# Exploring a nanobody interface with a hemerythrin family protein

The target is a hemerythrin family protein from a Rhodocyclaceae bacterium.

Target sequence: MPLIEWNASMATGHMEIDAQHTVLVAILNRLHDSIQAGEGEATTALVLKELIEYTRYHFRSEEALMVHIPSEVAQAHKNNHARLIQQVREFEAQCERGEIHPSELLDFLKDWLLLHITGTDKQLASALNKERQPA

Starting nanobody, numbered sequentially along its chain: EVQLVESGGGLVQAGGSLRLSCAASGFILEIFSAYWYRQAPGKEREWVAAISSSGSTLYADSVKGRFTISRDNSKNTVYLQMNSLKPEDTAVYYCNVPALDEDGLAGSYWGQGTQVTVSS

Structure prediction before any mutation:
């Protein structure tokens, strides 16, 4: 059973953002499956690393789209991105030291991804659409 | 209107305890992660503890074993139980929820903070 089931309510209406969000969900669900199946620390660590790298790629793609939106909106998103990456790296380090279980980290990654999909990137998509549709 | 209101700070002797509260209004806290941060004078704000929507908890190395984060979704509130307090715990403590505002805009909601002062 997937940790996150993609559905239409998650769509931002921006084709490139939505495509990348489905990839993020898939990698997160793969991480969940790895933990549930007991595939071992090395395999689970590889999936976690892939999720983090894809997240960095996804954030860079969003930041490239922000060239034409108001600077305050763009800066708020960039600040959220940087803070989330910093927190995820710290949590990953604690997991690698054996101080937390990967399932605990997965809980935070799930919360973060859902907030990102349902809020942060809908805000971004809305701003991009207003830029293209003068009142 | 989205608000986070921290309370429970004060002056306490080293070795003492305090319980901080963060009451949320204008949104349902239950579906979000919540965080405690602190900022000492002249220092950058630092993360202290986090609790996920499902109740998983994480702590900074400097507070592990002494602080406990918890949530009461029926009161829309997050707590930080601080035990065995040390003078280096002196700071303004902030509650933070990366959450949607009432317009669905992503943001980082911060309270005004509550001062904790630990005397040696």
């Amino acid at each position: 059973m997937p940790l996150i089931e993609w559905n239409a309510s998650m769509a931002t209406g921006h084709m490139e953002i939505d495509a990348q969000h489905t990839v993020l969900v898939a990698i997160l669900n793969r991480l969940h499956d790895s933990i549930q199946a007991g595939e071992g620390e090395a395999t689970t660590a590889l999936v976690l690393k892939e999720l983090i790298e894809y997240t960095r790629y996804h954030f860079r793609s969003e930041e490239a789209l922000m060239v034409h939106i108001p600077s305050e909106v763009a800066q708020a998103h960039k600040n959220n991105h940087a803070r989330l990456i910093q927190q995820v790296r710290e949590f990953e380090a604690q997991c690698e030291r054996g101080e937390i279980h990967p399932s605990e980290l997965l809980d935070f990654l799930k919360d973060w991804l859902l907030l990102h999909i349902t809020g942060t990137d809908k805000q971004l998509a809305s701003a991009l659409n207003k830029e293209r549709q003068p009142a | 209107e989205v608000q986070l209101v921290e309370s429970g700070g004060g002056l306490v002797q080293a070795g003492g305890s305090l319980r901080l509260s963060c009451a949320a209004s204008g949104f349902i806290l239950e579906i979000f992660s919540a965080y405690w941060y602190r900022q000492a004078p002249g220092k950058e704000r630092e993360w202290v503890a986090a609790i996920s929507s499902s109740g998983s908890t994480l702590y900074a190395d400097s507070v592990k074993g002494r602080f406990t984060i918890s949530r009461d979704n029926s009161k829309n509130t997050v707590y930080l139980q601080m035990n065995s307090l040390k003078p280096e715990d002196t700071a303004v403590y902030y509650c933070n929820v990366p959450a949607l505002d009432e317009d669905g805009l992503a943001g980082s909601y911060w309270g005004q903070g509550t001062q904790v002062t630990v005397s040696s």

All structures and binding outcomes here come from computation, and none has been measured.

## 1. I28T

The I28T mutant scores above the starting design. Position 28 lies in the nanobody's first binding loop, CDR1, and neither isoleucine nor the smaller, more polar threonine keeps a steady contact with the target, so the contacts do not explain the gain. This mutant becomes the template, the best design so far and the one on which the next mutation is made.

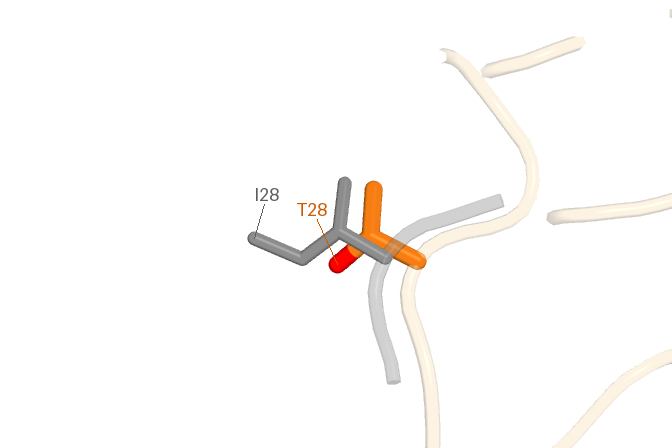
I28T, with the old side chain gray and the new one orange; target residues are blue in close-ups, but none is near enough to draw here. Here and below, any dashes link polar atoms that lie close in one sampled model; the text counts only contacts that most of the models share.

## 2. L58I

Predicted binding is stronger with L58I, in CDR2, than with the template. The nanobody's Leu58 rests against a hydrophobic patch formed by the target's Phe91, Ile100 and Phe108, and isoleucine meets the same residues. Elsewhere, the nanobody's Ala106 loses its contact with the target's Thr120.

Isoleucine has the same size and greasy character as leucine but branches closer to the backbone, so the gain may reflect a better match of shape. L58I joins I28T in the template.

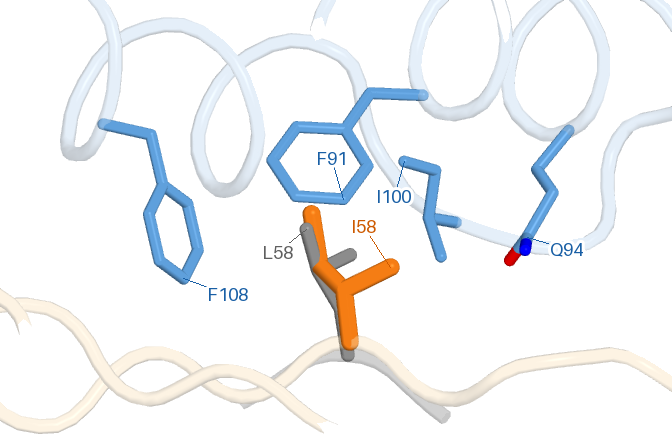
L58I beside the target's Phe91, Gln94, Ile100 and Phe108.

## 3. L105R

L105R, in CDR3, scores far below the template. The nanobody's Leu105 only grazes the target's Gln123, yet with arginine there the nanobody can no longer be placed confidently on the target. So light a contact hardly explains the drop. Leucine may help shape its own loop in a way that a long, charged side chain cannot. Leu105 stays.

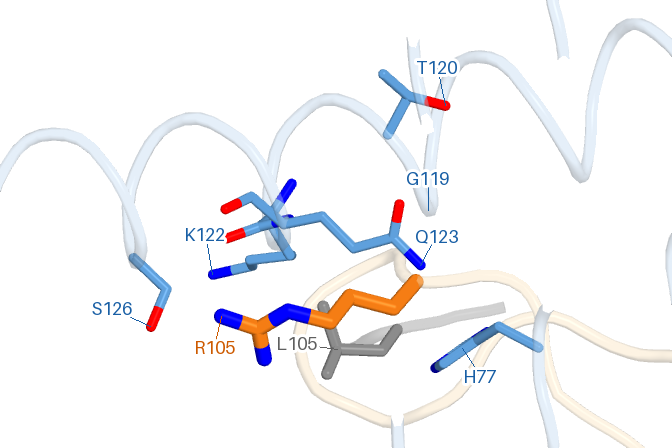
L105R with nearby target residues, including His77, Lys122 and Gln123.

## 4. L100E

With L100E, also in CDR3, predicted binding is weaker than the template's. The nanobody's Leu100 lies against the target's Thr118 and Gly119. The mutant docks differently, with its glutamate against the target's Tyr57. Burying a charge where a nonpolar side chain sat is usually costly, which may be why the original arrangement is lost. The template keeps its leucine.

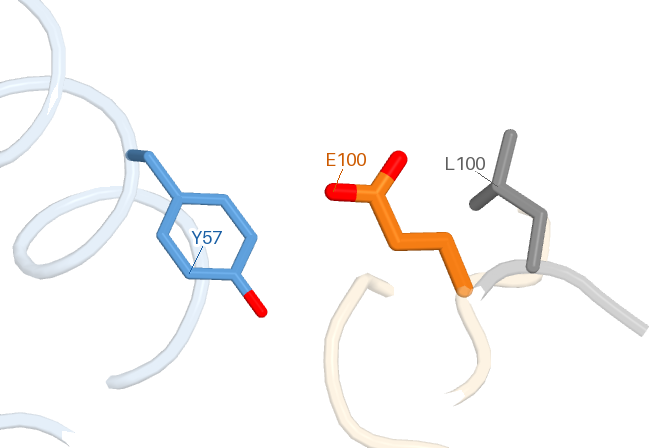
L100E and the target's Tyr57, with the old nanobody overlaid on the mutant.

## 5. S52N

The CDR2 mutation S52N lands far below the template. The nanobody's Ser52 is tucked against the target's Asp107 and Phe108, while the asparagine mutant yields no reliable complex from which to read new contacts. Both side chains are polar, but asparagine is larger, which suggests that space is tight here. The mutation is dropped.

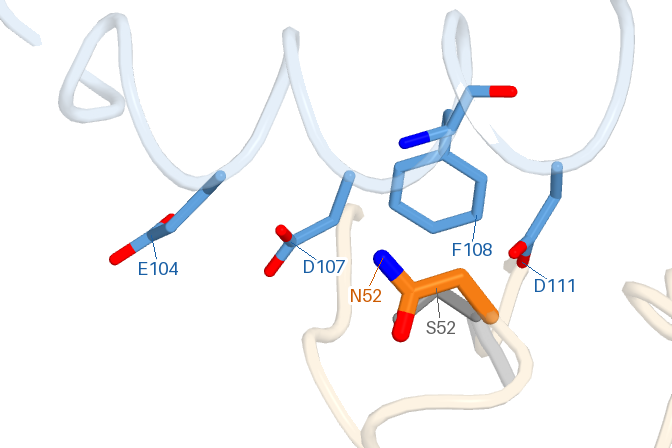
S52N among the target's Glu104, Asp107, Phe108 and Asp111.

## 6. S52T

S52T makes predicted binding much weaker than the template's. Threonine keeps serine's hydroxyl and adds only a methyl group, yet the fit against the target's Asp107 and Phe108 gives way to an uncertain placement of the whole nanobody. A hydroxyl alone is apparently not enough, and even a small branch may crowd this spot. Serine is retained.

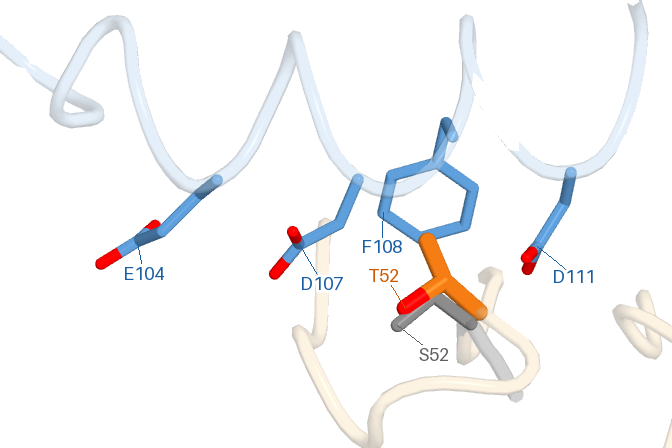
S52T next to Glu104, Asp107, Phe108 and Asp111 of the target.

## 7. S52Y

The S52Y mutant scores far below the template and is set aside. An aromatic ring could in principle stack on the target's Phe108, which serine already touches, but no dependable binding arrangement emerges. Asparagine, threonine and tyrosine differ in chemistry and are all larger than serine, so lack of room is the simplest reading of the three results.

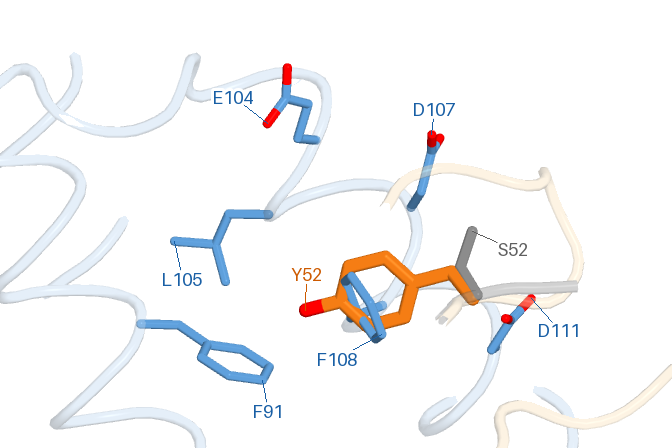
S52Y with surrounding target residues, including Phe91, Asp107 and Phe108.

## 8. Y35H

Predicted binding is far weaker when the template takes Y35H, in CDR1. The nanobody's Tyr35 leans on the target's Gln87, and with histidine the complex becomes uncertain. Histidine is also aromatic, but its smaller, more polar ring may not supply the same reach or packing surface. Tyr35 remains.

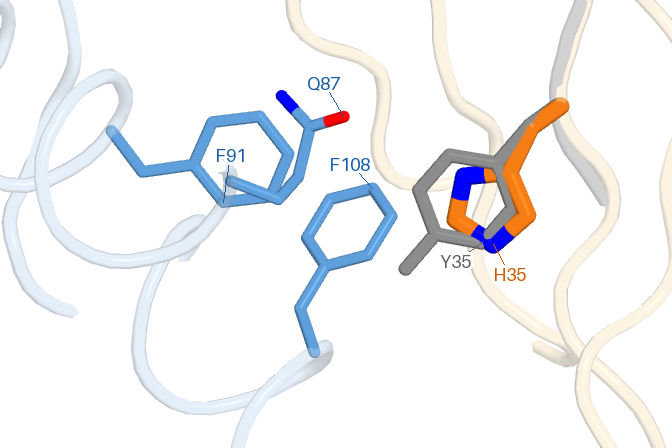
Y35H near the target's Gln87, Phe91 and Phe108.

## 9. L105Y

L105Y puts the design far below the template. Where the nanobody's Leu105 brushes the target's Gln123, tyrosine finds no lasting partner, and the nanobody shifts on the target. Both tyrosine and arginine are bulkier and more polar than leucine, so this part of CDR3 may need a compact, nonpolar residue to hold its shape, though the contacts cannot establish that. The template is unchanged.

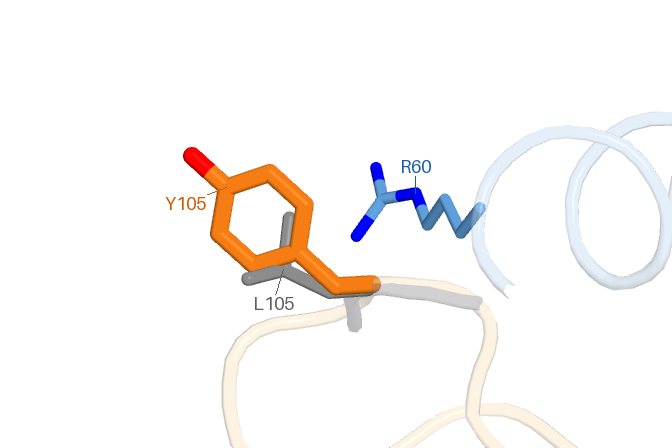
L105Y and the target's Arg60, with the old nanobody overlaid on the mutant.

## 10. S53R

With S53R, in CDR2, predicted binding is much weaker than the template's. The nanobody's Ser53 hydrogen-bonds to the target's Asp111 through both its backbone and its side chain. Arginine might seem a natural partner for aspartate, but the mutant has no trustworthy docked position. Its side chain is probably too long to reproduce serine's close-range geometry. The mutation is discarded.

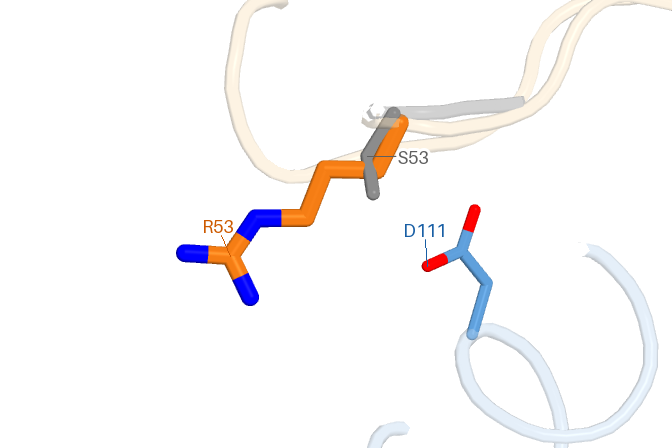
S53R alongside the target's Asp111.

## 11. I58F

I58F scores far below the template. The nanobody's Ile58 fits against the target's Phe91, Ile100 and Phe108, whereas phenylalanine leaves the binding mode in doubt. The new side chain is still hydrophobic, so shape is the likelier problem: a patch that accepts leucine and isoleucine may have no room for a broad, rigid ring. Isoleucine stays.

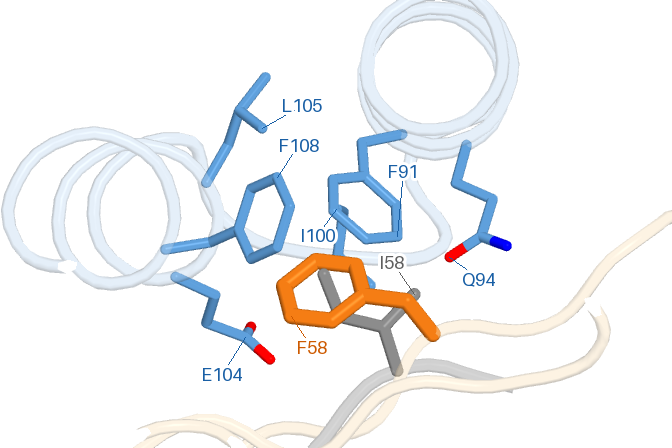
I58F among target residues including Phe91, Ile100 and Phe108.

## 12. I58Y

Against the template, I58Y gives far weaker predicted binding. No convincing interface replaces the one in which isoleucine meets the target's hydrophobic patch. Tyrosine has the bulk of phenylalanine plus a hydroxyl that needs a polar partner, and the result supports the idea that large rings fit poorly here. It is not carried forward.

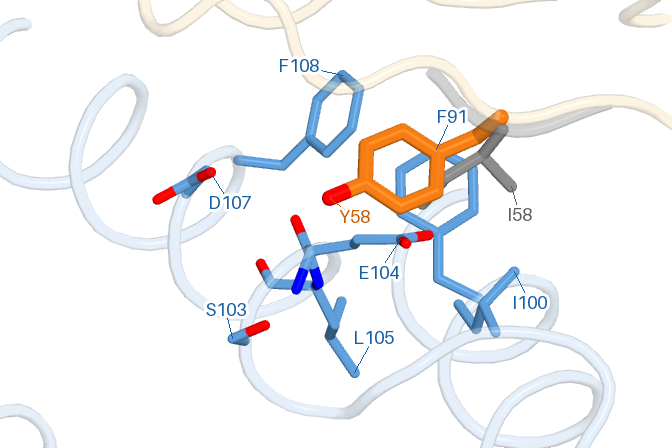
I58Y with target residues including Phe91, Ile100, Glu104 and Phe108.

## 13. S53K

The S53K mutant scores below the template. Serine's hydrogen bonds to the target's Asp111 are gone, and the nanobody docks in another way, with its new lysine forming a salt bridge to the target's Glu53. An attractive charge pair does not by itself make a better interface. As with arginine, a long basic side chain seems unable to stand in for the nanobody's Ser53, which is kept.

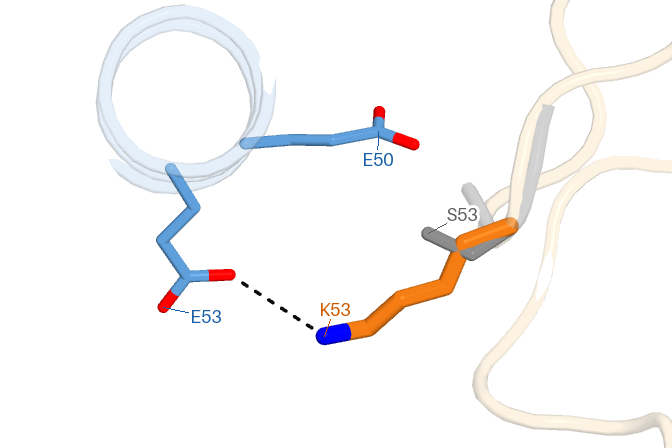
S53K and the target's Glu50 and Glu53, with the old nanobody overlaid on the mutant.

## 14. G104I

G104I, in CDR3, falls far below the template. The nanobody's Gly104 makes only glancing contact with the target's Gly119 and Lys122. Isoleucine holds no steady contact, and the nanobody moves from its earlier position. Glycine allows backbone angles that a branched residue resists, so the loop may depend on that freedom. The template keeps glycine.

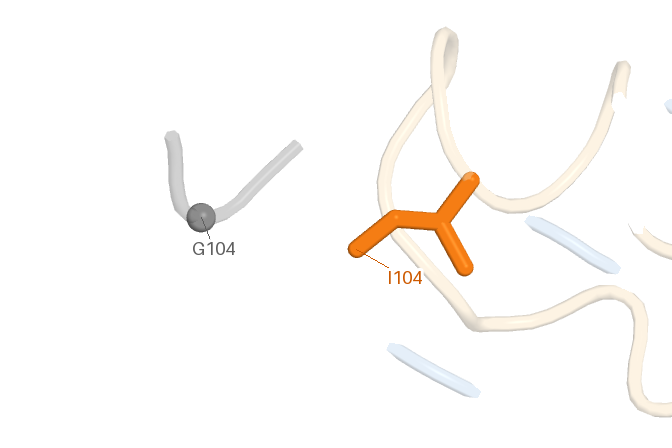
G104I, with no target residue near enough to draw.

## 15. S56D

Predicted binding is far weaker for the CDR2 mutant S56D than for the template. The nanobody's Ser56 sits against the target's Glu104 and Asp107 and hydrogen-bonds to the latter. With aspartate, no confident complex forms. The likely reason is that a hydrogen-bond donor has been swapped for a negative charge right beside acidic target residues. Ser56 is retained.

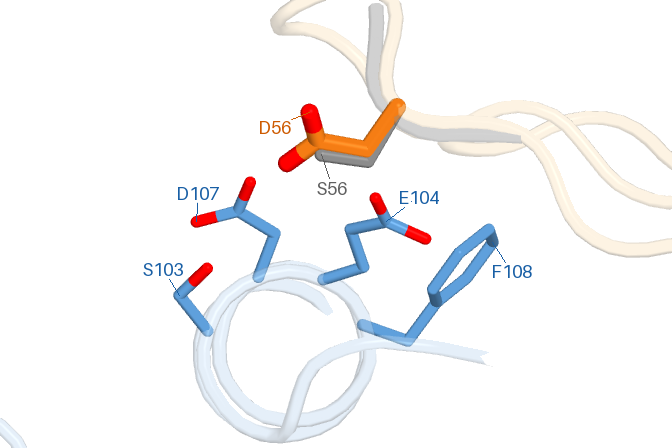
S56D near the target's Ser103, Glu104, Asp107 and Phe108.

## 16. S108D

S108D, in CDR3, scores above the template. The nanobody's Ser108 hydrogen-bonds to the target's Arg83, and aspartate turns that contact into a salt bridge, plausibly adding charge attraction to a pairing already in place. This is the same substitution as at position 56, but here it faces a positive partner. S108D enters the template alongside I28T and L58I.

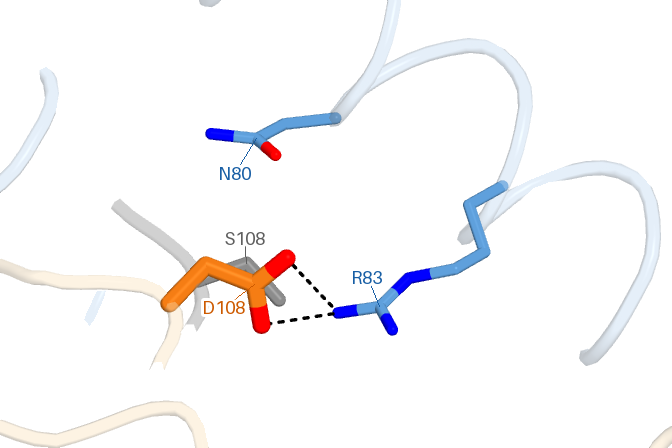
S108D with the target's Asn80 and Arg83.

## 17. I58N

I58N scores far below the updated template and is dropped. Isoleucine covers the target's Phe91, Ile100 and Phe108, while the asparagine mutant cannot be positioned with confidence. Asparagine is not bulky, but its polar amide is probably a poor match for that greasy surface. Together with the aromatic mutants, it suggests that the nanobody's position 58 needs both moderate size and nonpolar character.

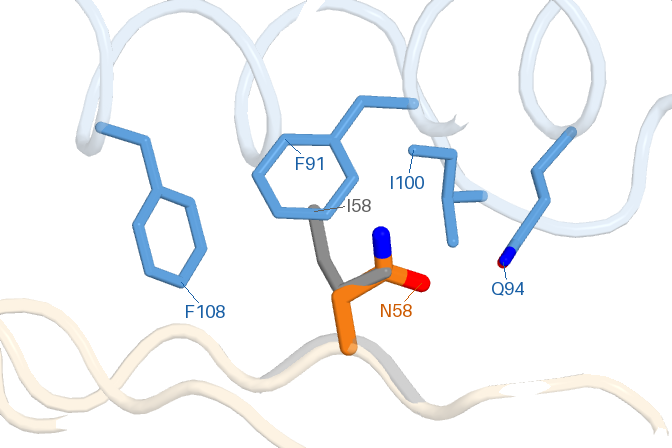
I58N beside Phe91, Gln94, Ile100 and Phe108 of the target.

## The final design

The best design overall carries I28T, L58I and S108D. It scores far above the starting nanobody, and its interface is predicted with confidence.

Final sequence: EVQLVESGGGLVQAGGSLRLSCAASGFTLEIFSAYWYRQAPGKEREWVAAISSSGSTIYADSVKGRFTISRDNSKNTVYLQMNSLKPEDTAVYYCNVPALDEDGLAGDYWGQGTQVTVSS

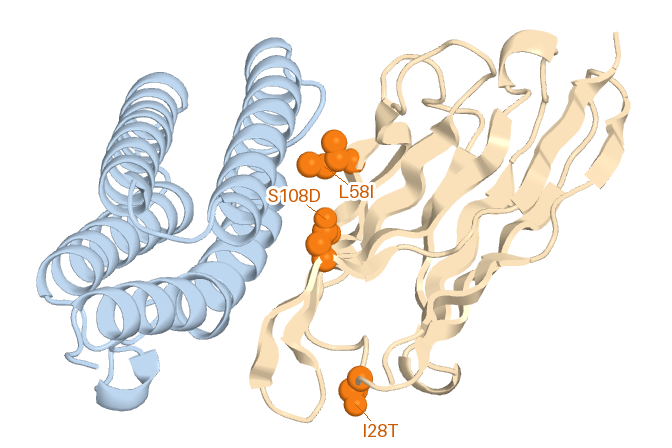
The whole final complex, with the target pale blue, the nanobody pale orange and the side chains changed by I28T, L58I and S108D as orange spheres.

## What this target wants from a binder

The predictions favor a close nonpolar fit to the target's Phe91, Ile100 and Phe108. The nanobody's position 58 spans this patch, with help from its Trp47 and Ala50. Isoleucine does best among the residues tried at 58, followed by leucine, while aromatic rings and asparagine fare much worse.

Along the target's acidic stretch of Glu104, Asp107 and Asp111, the predictions favor small, uncharged side chains. The nanobody's Ser33, Ser53, Ser54 and Ser56 supply hydrogen bonds there, and its Ser52 appears to have little room to spare. Serine beats every replacement tried at 52, 53 and 56, including the positive residues at 53 that charge alone would recommend.

Charge appears most useful where a partner is already within reach, as with the nanobody's Asp108 and the target's Arg83. The framework's Asp61 and Lys64 also form modelled salt bridges, to the target's Arg97 and Glu99 respectively, though no mutant tests them. The target's Gln87 meets the nanobody's Tyr35 and Tyr37, and tyrosine is strongly preferred to histidine at 35.

Elsewhere on the nanobody, the predictions favor Leu100, which ends up against the target's Leu115, along with Gly104, Leu105 and Thr28, whose value direct contacts do not explain. The changes to avoid are extra bulk at the tested CDR2 serines, a negative charge facing the acidic stretch, a large ring or polar group at position 58, and charged or bulkier replacements at CDR3 positions 100, 104 and 105.